# Side-chain swaps in a minibinder against dihydrofolate reductase

The target was dihydrofolate reductase from Crocinitomicaceae.

Target sequence: MRVSIIVAVAKNGVIGRKNNLVWRLRDDMKFFSDTTRGHTVITGRKNYESIPEKYRPLPNRSNIVVTRNTDFVAPGSHVVHSLAAAMEYAADIGTAEAFIIGGGEIYRQALERLNVERVLLTHVNAEPEGDTFFELDSVATGWHRTSLGEFRADDRNEHGFEIVEYSRVDS

Starting minibinder: GNNFLARVALWDKLEDMDPDFYAEFERRGMTEDEILDEIEKAIKEYGMEEFKEELMAIARRRLEERAQ

Co-folded model of the target and the binder:
Amino acid sequence: MRVSIIVAVAKNGVIGRKNNLVWRLRDDMKFFSDTTRGHTVITGRKNYESIPEKYRPLPNRSNIVVTRNTDFVAPGSHVVHSLAAAMEYAADIGTAEAFIIGGGEIYRQALERLNVERVLLTHVNAEPEGDTFFELDSVATGWHRTSLGEFRADDRNEHGFEIVEYSRVDS
Amino acid sequence: GNNFLARVALWDKLEDMDPDFYAEFERRGMTEDEILDEIEKAIKEYGMEEFKEELMAIARRRLEERAQ
Repeated sequence: MRVSIIVAVAKNGVIGRKNNLVWRLRDDMKFFSDTTRGHTVITGRKNYESIPEKYRPLPNRSNIVVTRNTDFVAPGSHVVHSLAAAMEYAADIGTAEAFIIGGGEIYRQALERLNVERVLLTHVNAEPEGDTFFELDSVATGWHRTSLGEFRADDRNEHGFEIVEYSRVDS
Repeated sequence: GNNFLARVALWDKLEDMDPDFYAEFERRGMTEDEILDEIEKAIKEYGMEEFKEELMAIARRRLEERAQ
């Protein structure tokens, strides 16, 4: 089972503000959708709750929700109480690739505790105010870097950005 | 609030011909125009107005495909 992070990060490390996205990037949204479709996604509870209830779970992929709240119910998704339990369940259902999709605490735990094999990182050309961060230094060394595309700011993308695949050099 | 995953969910339901999404409109006996009006409302609700032309084109194409 391959474990991947997928994340969009500003130049100052911001990924969100009060669990809100700080930009609208059509082509990054399309990349996320196309990349994770047919696979397993692993999310923290607050990130999951940003989806209106009538649209939960994300369609066409297995949804795993990580929360310490033992009373949390997510119809159509699988609820676990640790990132380790999320990995076990993903393996049990035959997952080929599991994507860590946030929020900030789940990204931090994944980098600390898992063998993350690749990071699909959208480098957003912006420096917004925010309260949730991704540690960009985590991909500074020890990764092979492959550009998957560059995008200019336009009517569909508020900012310019580059989508980069970081993969382990010592695989 | 942050509607990134909500936008992904709407996009995927339209693009992937989600059978539950379109079947609900058909079960309610909605006409194609009524379905397109509901999709346009969802586009506005989730702050996707800048993608409206593209999403409406997807929806029209999928409705035509289901009619065949």

All structures and binding outcomes here are computed predictions, not measurements.

## Helix 1 and the N-terminal loop

The p.Asp16Val mutant roughly paralleled the starting design in predicted binding. In binder helix 1, Asp16 had formed a salt bridge with target Arg37 and a hydrogen bond to target Asn60, whereas valine only rested against the arginine. Binder Glu50 also lost its bridge to target Arg24. These polar links appeared dispensable, and the starting design remained the incumbent.

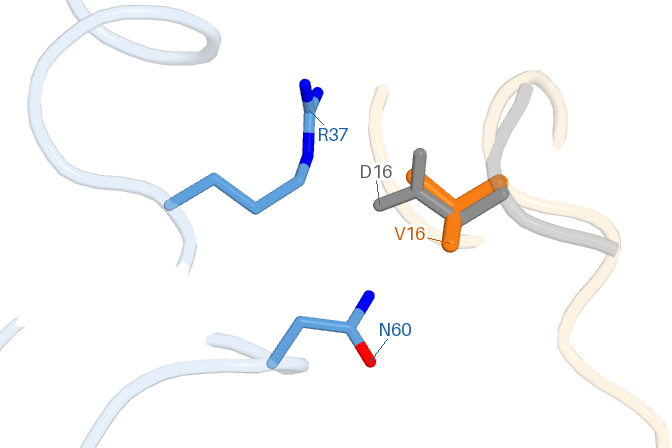
The p.Asp16Val swap near target Arg37 and Asn60, with the old side chain gray, the new one orange and target residues blue. Here and below, any dashes link polar atoms that lie close in one sampled model; the text counts only contacts that most of the models share.

Should p.Asn3Tyr and p.Lys52Pro be adopted together, the prediction ran, the target would be held more tightly. In the binder's N-terminal loop, Asn3 had lacked a stable partner, and tyrosine only grazed target Leu21. Binder position 52, in helix 4, made no lasting contact as either residue. The contacts did not explain the gain, and neither swap could be credited alone. Both were carried forward.

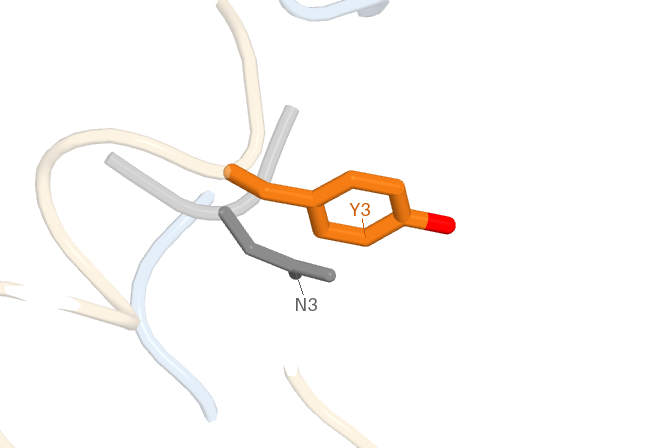
The p.Asn3Tyr swap, with no target residue near enough to be drawn.

With p.Leu5Met and p.Ala9Val in place, predicted binding fell steeply. In binder helix 1, Leu5 had nestled among target Phe32, Asn47, Ile51 and Ile101, while Ala9 skimmed target Ile51, Tyr55, Leu58 and Pro59. The mutant could not be placed reliably on the target, so its contacts were unknown. Flexible methionine may have fitted this largely nonpolar pocket poorly, or the bulkier valine may have crowded the helix away.

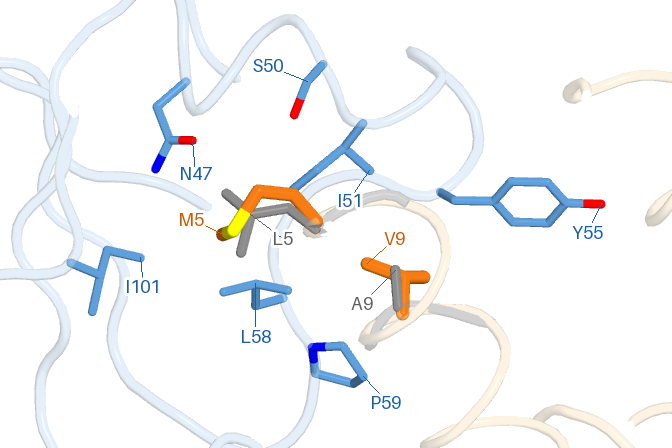
The p.Leu5Met and p.Ala9Val swaps with target Asn47, Ser50, Ile51, Tyr55, Leu58, Pro59 and Ile101.

The p.Asp12Thr mutant underperformed the incumbent in modelled binding. Binder Asp12, in helix 1, had hydrogen-bonded to target Ser33, lain against target Pro59 and formed a salt bridge with target Arg61. Threonine kept the first two contacts and touched target Asn60, but offered the arginine only a hydrogen bond. Losing the charge pair plausibly outweighed the added packing.

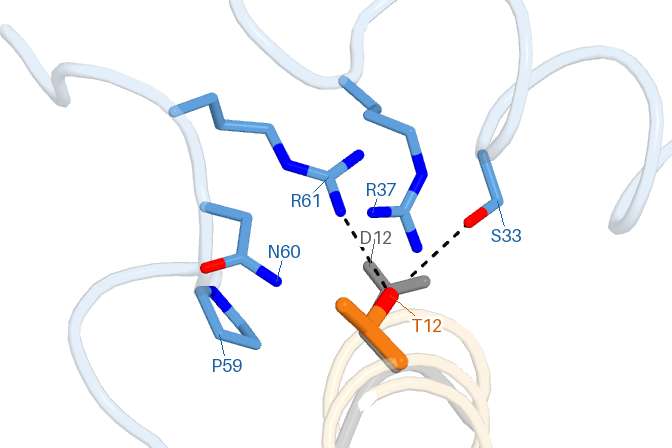
The p.Asp12Thr swap with target Ser33, Arg37, Pro59, Asn60 and Arg61.

Were p.Tyr3Leu adopted, the target was expected to be held more weakly. Leucine in the binder's N-terminal loop settled against target Leu21, which tyrosine had merely brushed, and binder Gly1 gained a backbone hydrogen bond with target Asn20. These added contacts left the decline unexplained, and tyrosine stayed.

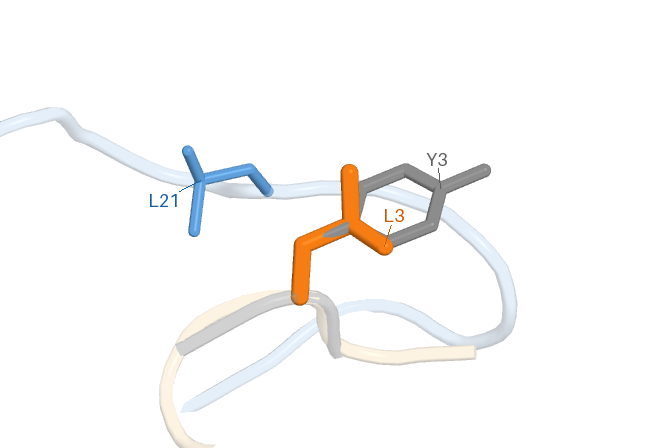
The p.Tyr3Leu swap beside target Leu21.

With p.Asp12Glu and p.Lys13His in helix 1, computed binding fell. Binder Glu12 retained the aspartate's contacts and added a salt bridge to target Arg37 and a hydrogen bond to target Asn60. Binder His13 met target Tyr55, as lysine had, and also reached target Pro59. The longer acid may have paid a conformational cost, but the contacts showed no clear cause and the swaps were not separated.

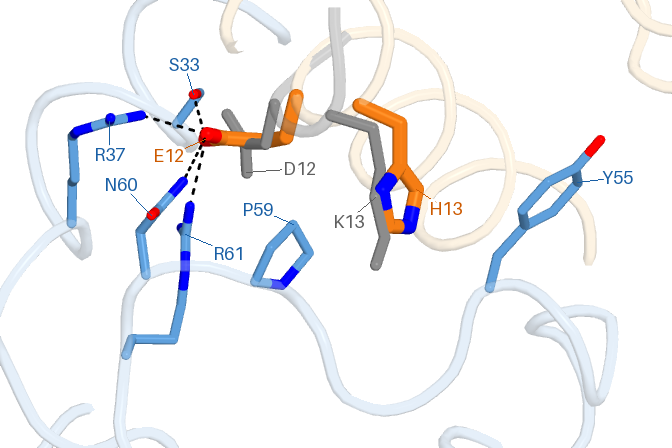
The p.Asp12Glu and p.Lys13His swaps with target Ser33, Arg37, Tyr55, Pro59, Asn60 and Arg61.

## Charged positions on helices 3 and 1

The p.Lys44Glu mutant outperformed the incumbent in predicted binding and replaced it. Binder Lys44, in helix 3, had made no persistent contact, whereas glutamate just reached target Arg24. The binder also shifted on the target: its Gly1 and Asn2 formed new hydrogen bonds to target Asn20 and Ser50, respectively, while its Leu5 left target Asn47 and Ile101. An acid probably suited this arginine-rich surface, although the repositioning may have mattered more than the faint direct contact.

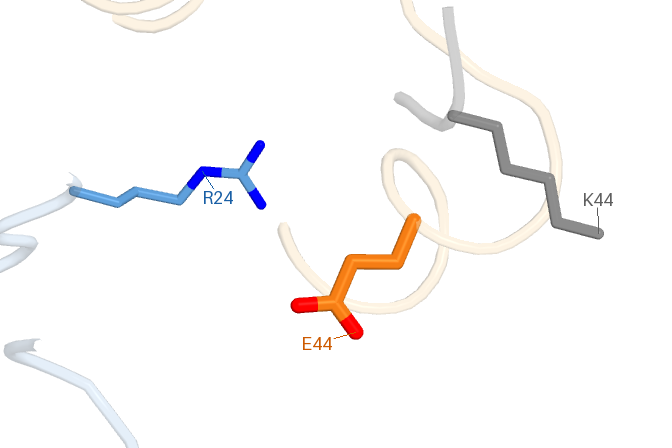
The p.Lys44Glu swap beside target Arg24.

Should p.Asp33Gln be adopted, the model indicated, the target would be held far more weakly. Binder Asp33, in helix 3, had formed salt bridges with target Arg26 and Arg156. Glutamine still hydrogen-bonded to both and removed a like-charge encounter with target Asp27. The large loss therefore suggested that the arginine pair needed a negative charge, for which a neutral amide was a poor substitute.

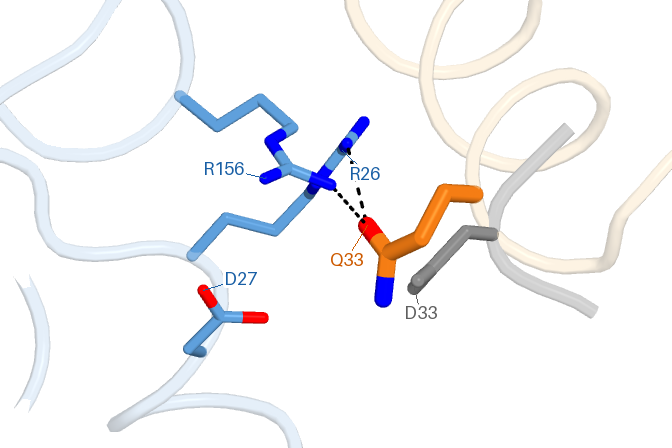
The p.Asp33Gln swap with target Arg26, Asp27 and Arg156.

With p.Glu15Gln in place, predicted binding stayed about level. Binder Glu15, in helix 1, had formed a salt bridge with target Arg37, which glutamine scarcely reached. New bridges from binder Asp33 to target Lys30 and from binder Glu40 to target Arg24 may have compensated. The swap was not kept.

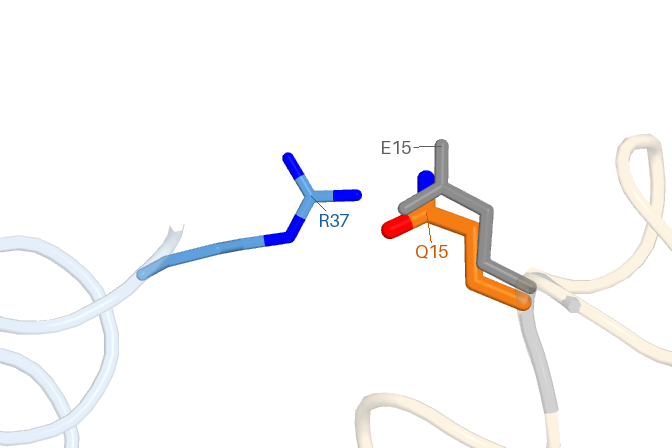
The p.Glu15Gln swap beside target Arg37.

The p.Arg7His mutant greatly underperformed the incumbent in computed binding. Binder Arg7, in helix 1, had leaned on target Met29 while lying near the like charge of target Arg24. Histidine kept the methionine contact without that apparent repulsion, so the local contacts did not account for the drop. Hydrogen bonds lost elsewhere, from binder Asp12 to target Asn60 and from the binder Leu36 backbone to target Arg26, had also vanished in the preceding mutant at little cost.

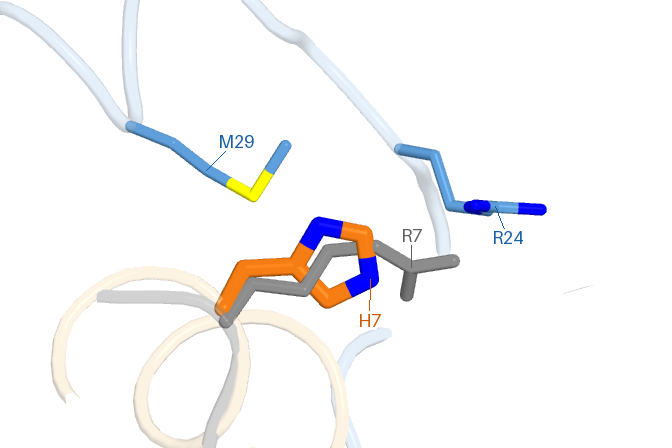
The p.Arg7His swap with target Arg24 and Met29.

Adopting p.Asp37Leu was predicted to leave the target held much more weakly. Binder Asp37, one turn along helix 3 from Asp33, had also bridged target Arg26 and Arg156, but leucine found no stable partner. Binder Leu10 and Lys13 came away from target Tyr55 as well. Again, the arginine pair seemed to require acidic partners.

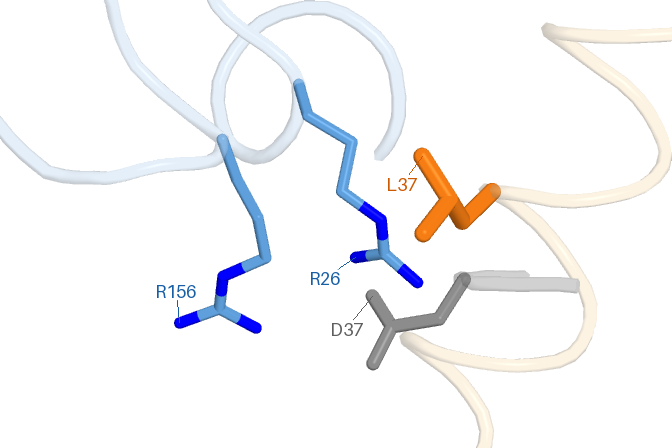
The p.Asp37Leu swap with target Arg26 and Arg156.

## The loop before helix 4

With p.Phe51Ser in place, modelled binding rose, and this mutant became the incumbent. Binder Phe51 had only grazed target Lys54, and serine lightly touched target Lys54 and Tyr55. Farther away, binder Asn2 exchanged its contacts with target Ser50 for a hydrogen bond to the target Trp23 backbone, and binder Leu5 regained target Ile101. A small polar residue may have suited this loop better than a scarcely engaged aromatic ring, letting the binder settle differently.

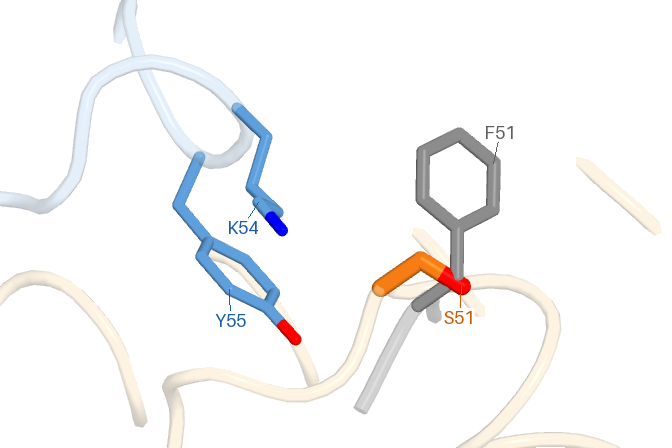
The p.Phe51Ser swap with target Lys54 and Tyr55.

## The target-facing side of helix 1

Made on the new incumbent, the p.Glu15Gln mutant underperformed it in predicted binding. The salt bridge to target Arg37 became a hydrogen bond, while binder Val8 lost target Met29 and binder Trp11 lost target Arg26. Because the same swap had earlier been about neutral, the value of this charge appeared to depend on the surrounding interface.

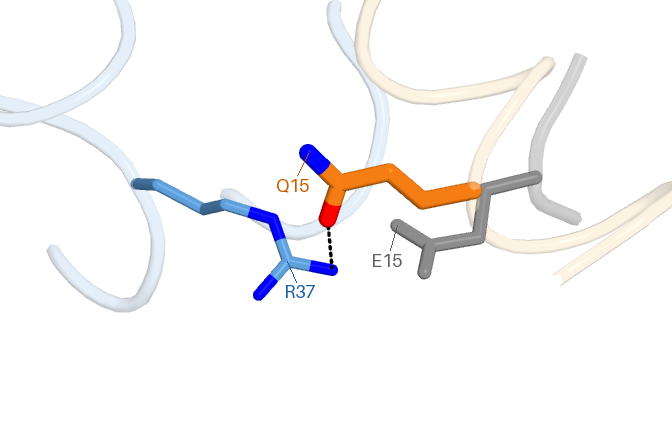
The p.Glu15Gln swap with target Arg37.

Were p.Trp11Ile adopted, a weaker hold on the target was expected. Binder Trp11 had spread across target Arg26, Met29, Lys30 and Ser33, whereas isoleucine reached only the methionine. The broad indole ring probably covered this face of the target helix in a way that a compact, branched side chain could not.

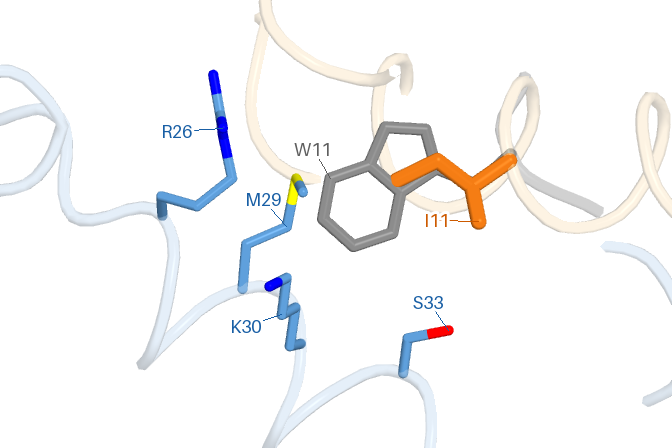
The p.Trp11Ile swap with target Arg26, Met29, Lys30 and Ser33.

With p.Phe4Trp in place, computed binding fell. Both rings lay against target Leu21, Met29 and Phe32, so the extra bulk brought no new packing partner. Binder Asn2 moved from target Trp23 back to target Ser50, and binder Leu5 lost target Ile101. The larger ring may have nudged the start of the helix out of its seat.

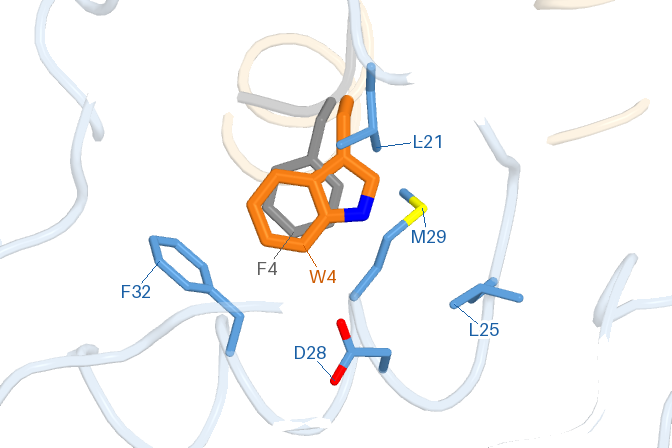
The p.Phe4Trp swap with target Leu21, Leu25, Asp28, Met29 and Phe32.

The mutant combining p.Gly1Phe and p.Arg7Phe fell far short of the incumbent in predicted binding. At the binder's N-terminus, glycine had brushed target Asn20, whereas phenylalanine lay against target Pro52. Binder Phe7 kept target Met29 and added target Lys30. Meanwhile, binder Asn2, Tyr3 and Leu5 lost target Trp23, Pro52 and Ile101, respectively. A displaced N-terminus could have been responsible, as could removal of the arginine, which would fit the earlier histidine result.

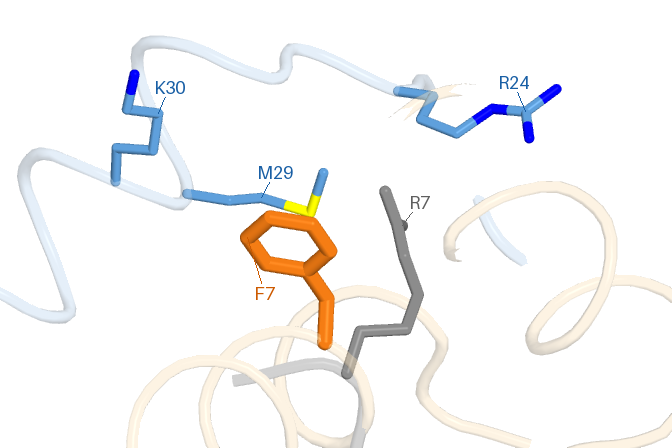
The p.Arg7Phe swap with target Arg24, Met29 and Lys30.

Should p.Trp11Ile and p.Lys13Phe be adopted together, the model indicated, the target would be held far more weakly. Binder Ile11 again retained only target Met29, and binder Phe13 met the same target Tyr55 and Pro59 as lysine had. Binder Asp33 gained a bridge to target Lys30 but lost that to target Arg156. The drop exceeded that of p.Trp11Ile alone, suggesting that phenylalanine added a cost in this combination.

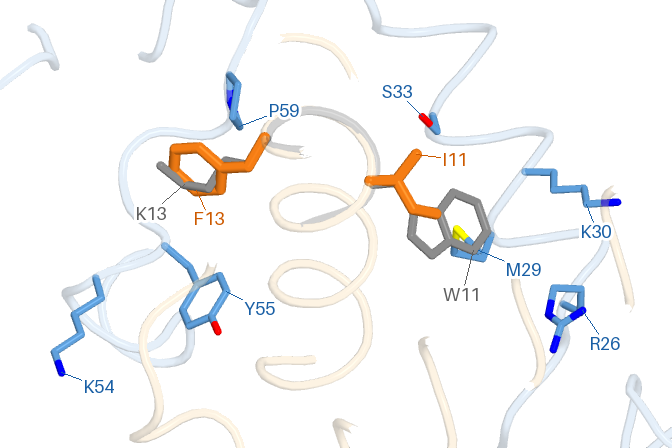
The p.Trp11Ile and p.Lys13Phe swaps with target Arg26, Met29, Lys30, Ser33, Lys54, Tyr55 and Pro59.

## The whole interface

The best design carried p.Asn3Tyr, p.Lys44Glu, p.Phe51Ser and p.Lys52Pro. Its predicted binding was far better than that of the starting design, and its interface was modelled with confidence.

Final minibinder: GNYFLARVALWDKLEDMDPDFYAEFERRGMTEDEILDEIEKAIEEYGMEESPEELMAIARRRLEERAQ

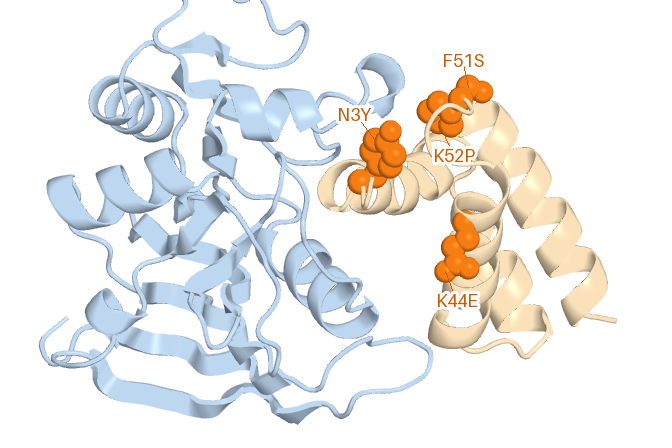
The final complex, with the target pale blue, the binder pale orange and side chains that differ from the start shown as orange spheres.

The predictions favored a nonpolar face on binder helix 1: Phe4 against target Leu21, Met29 and Phe32, Leu5 against target Phe32, Ile51, Leu58 and Ile101, and the broad Trp11 across the target helix from Arg26 to Ser33. Around this face they favored acids opposite arginines, above all binder Asp33 and Asp37 at target Arg26 and Arg156. Binder Asp12 was preferred at target Arg37 and Arg61, with binder Glu15 contributing in some contexts. Binder Arg7 was also preferred, for reasons its contacts did not reveal.

The predictions disfavored neutralizing binder positions 12, 33 or 37, enlarging Phe4, shrinking Trp11, or combining Met5 with Val9. Extra contacts alone were no guide to improvement. The predicted gains came from binder positions that had touched the target little or not at all, with Glu44, a small polar Ser51, and the pair of Tyr3 and Pro52 favored around unchanged anchor residues.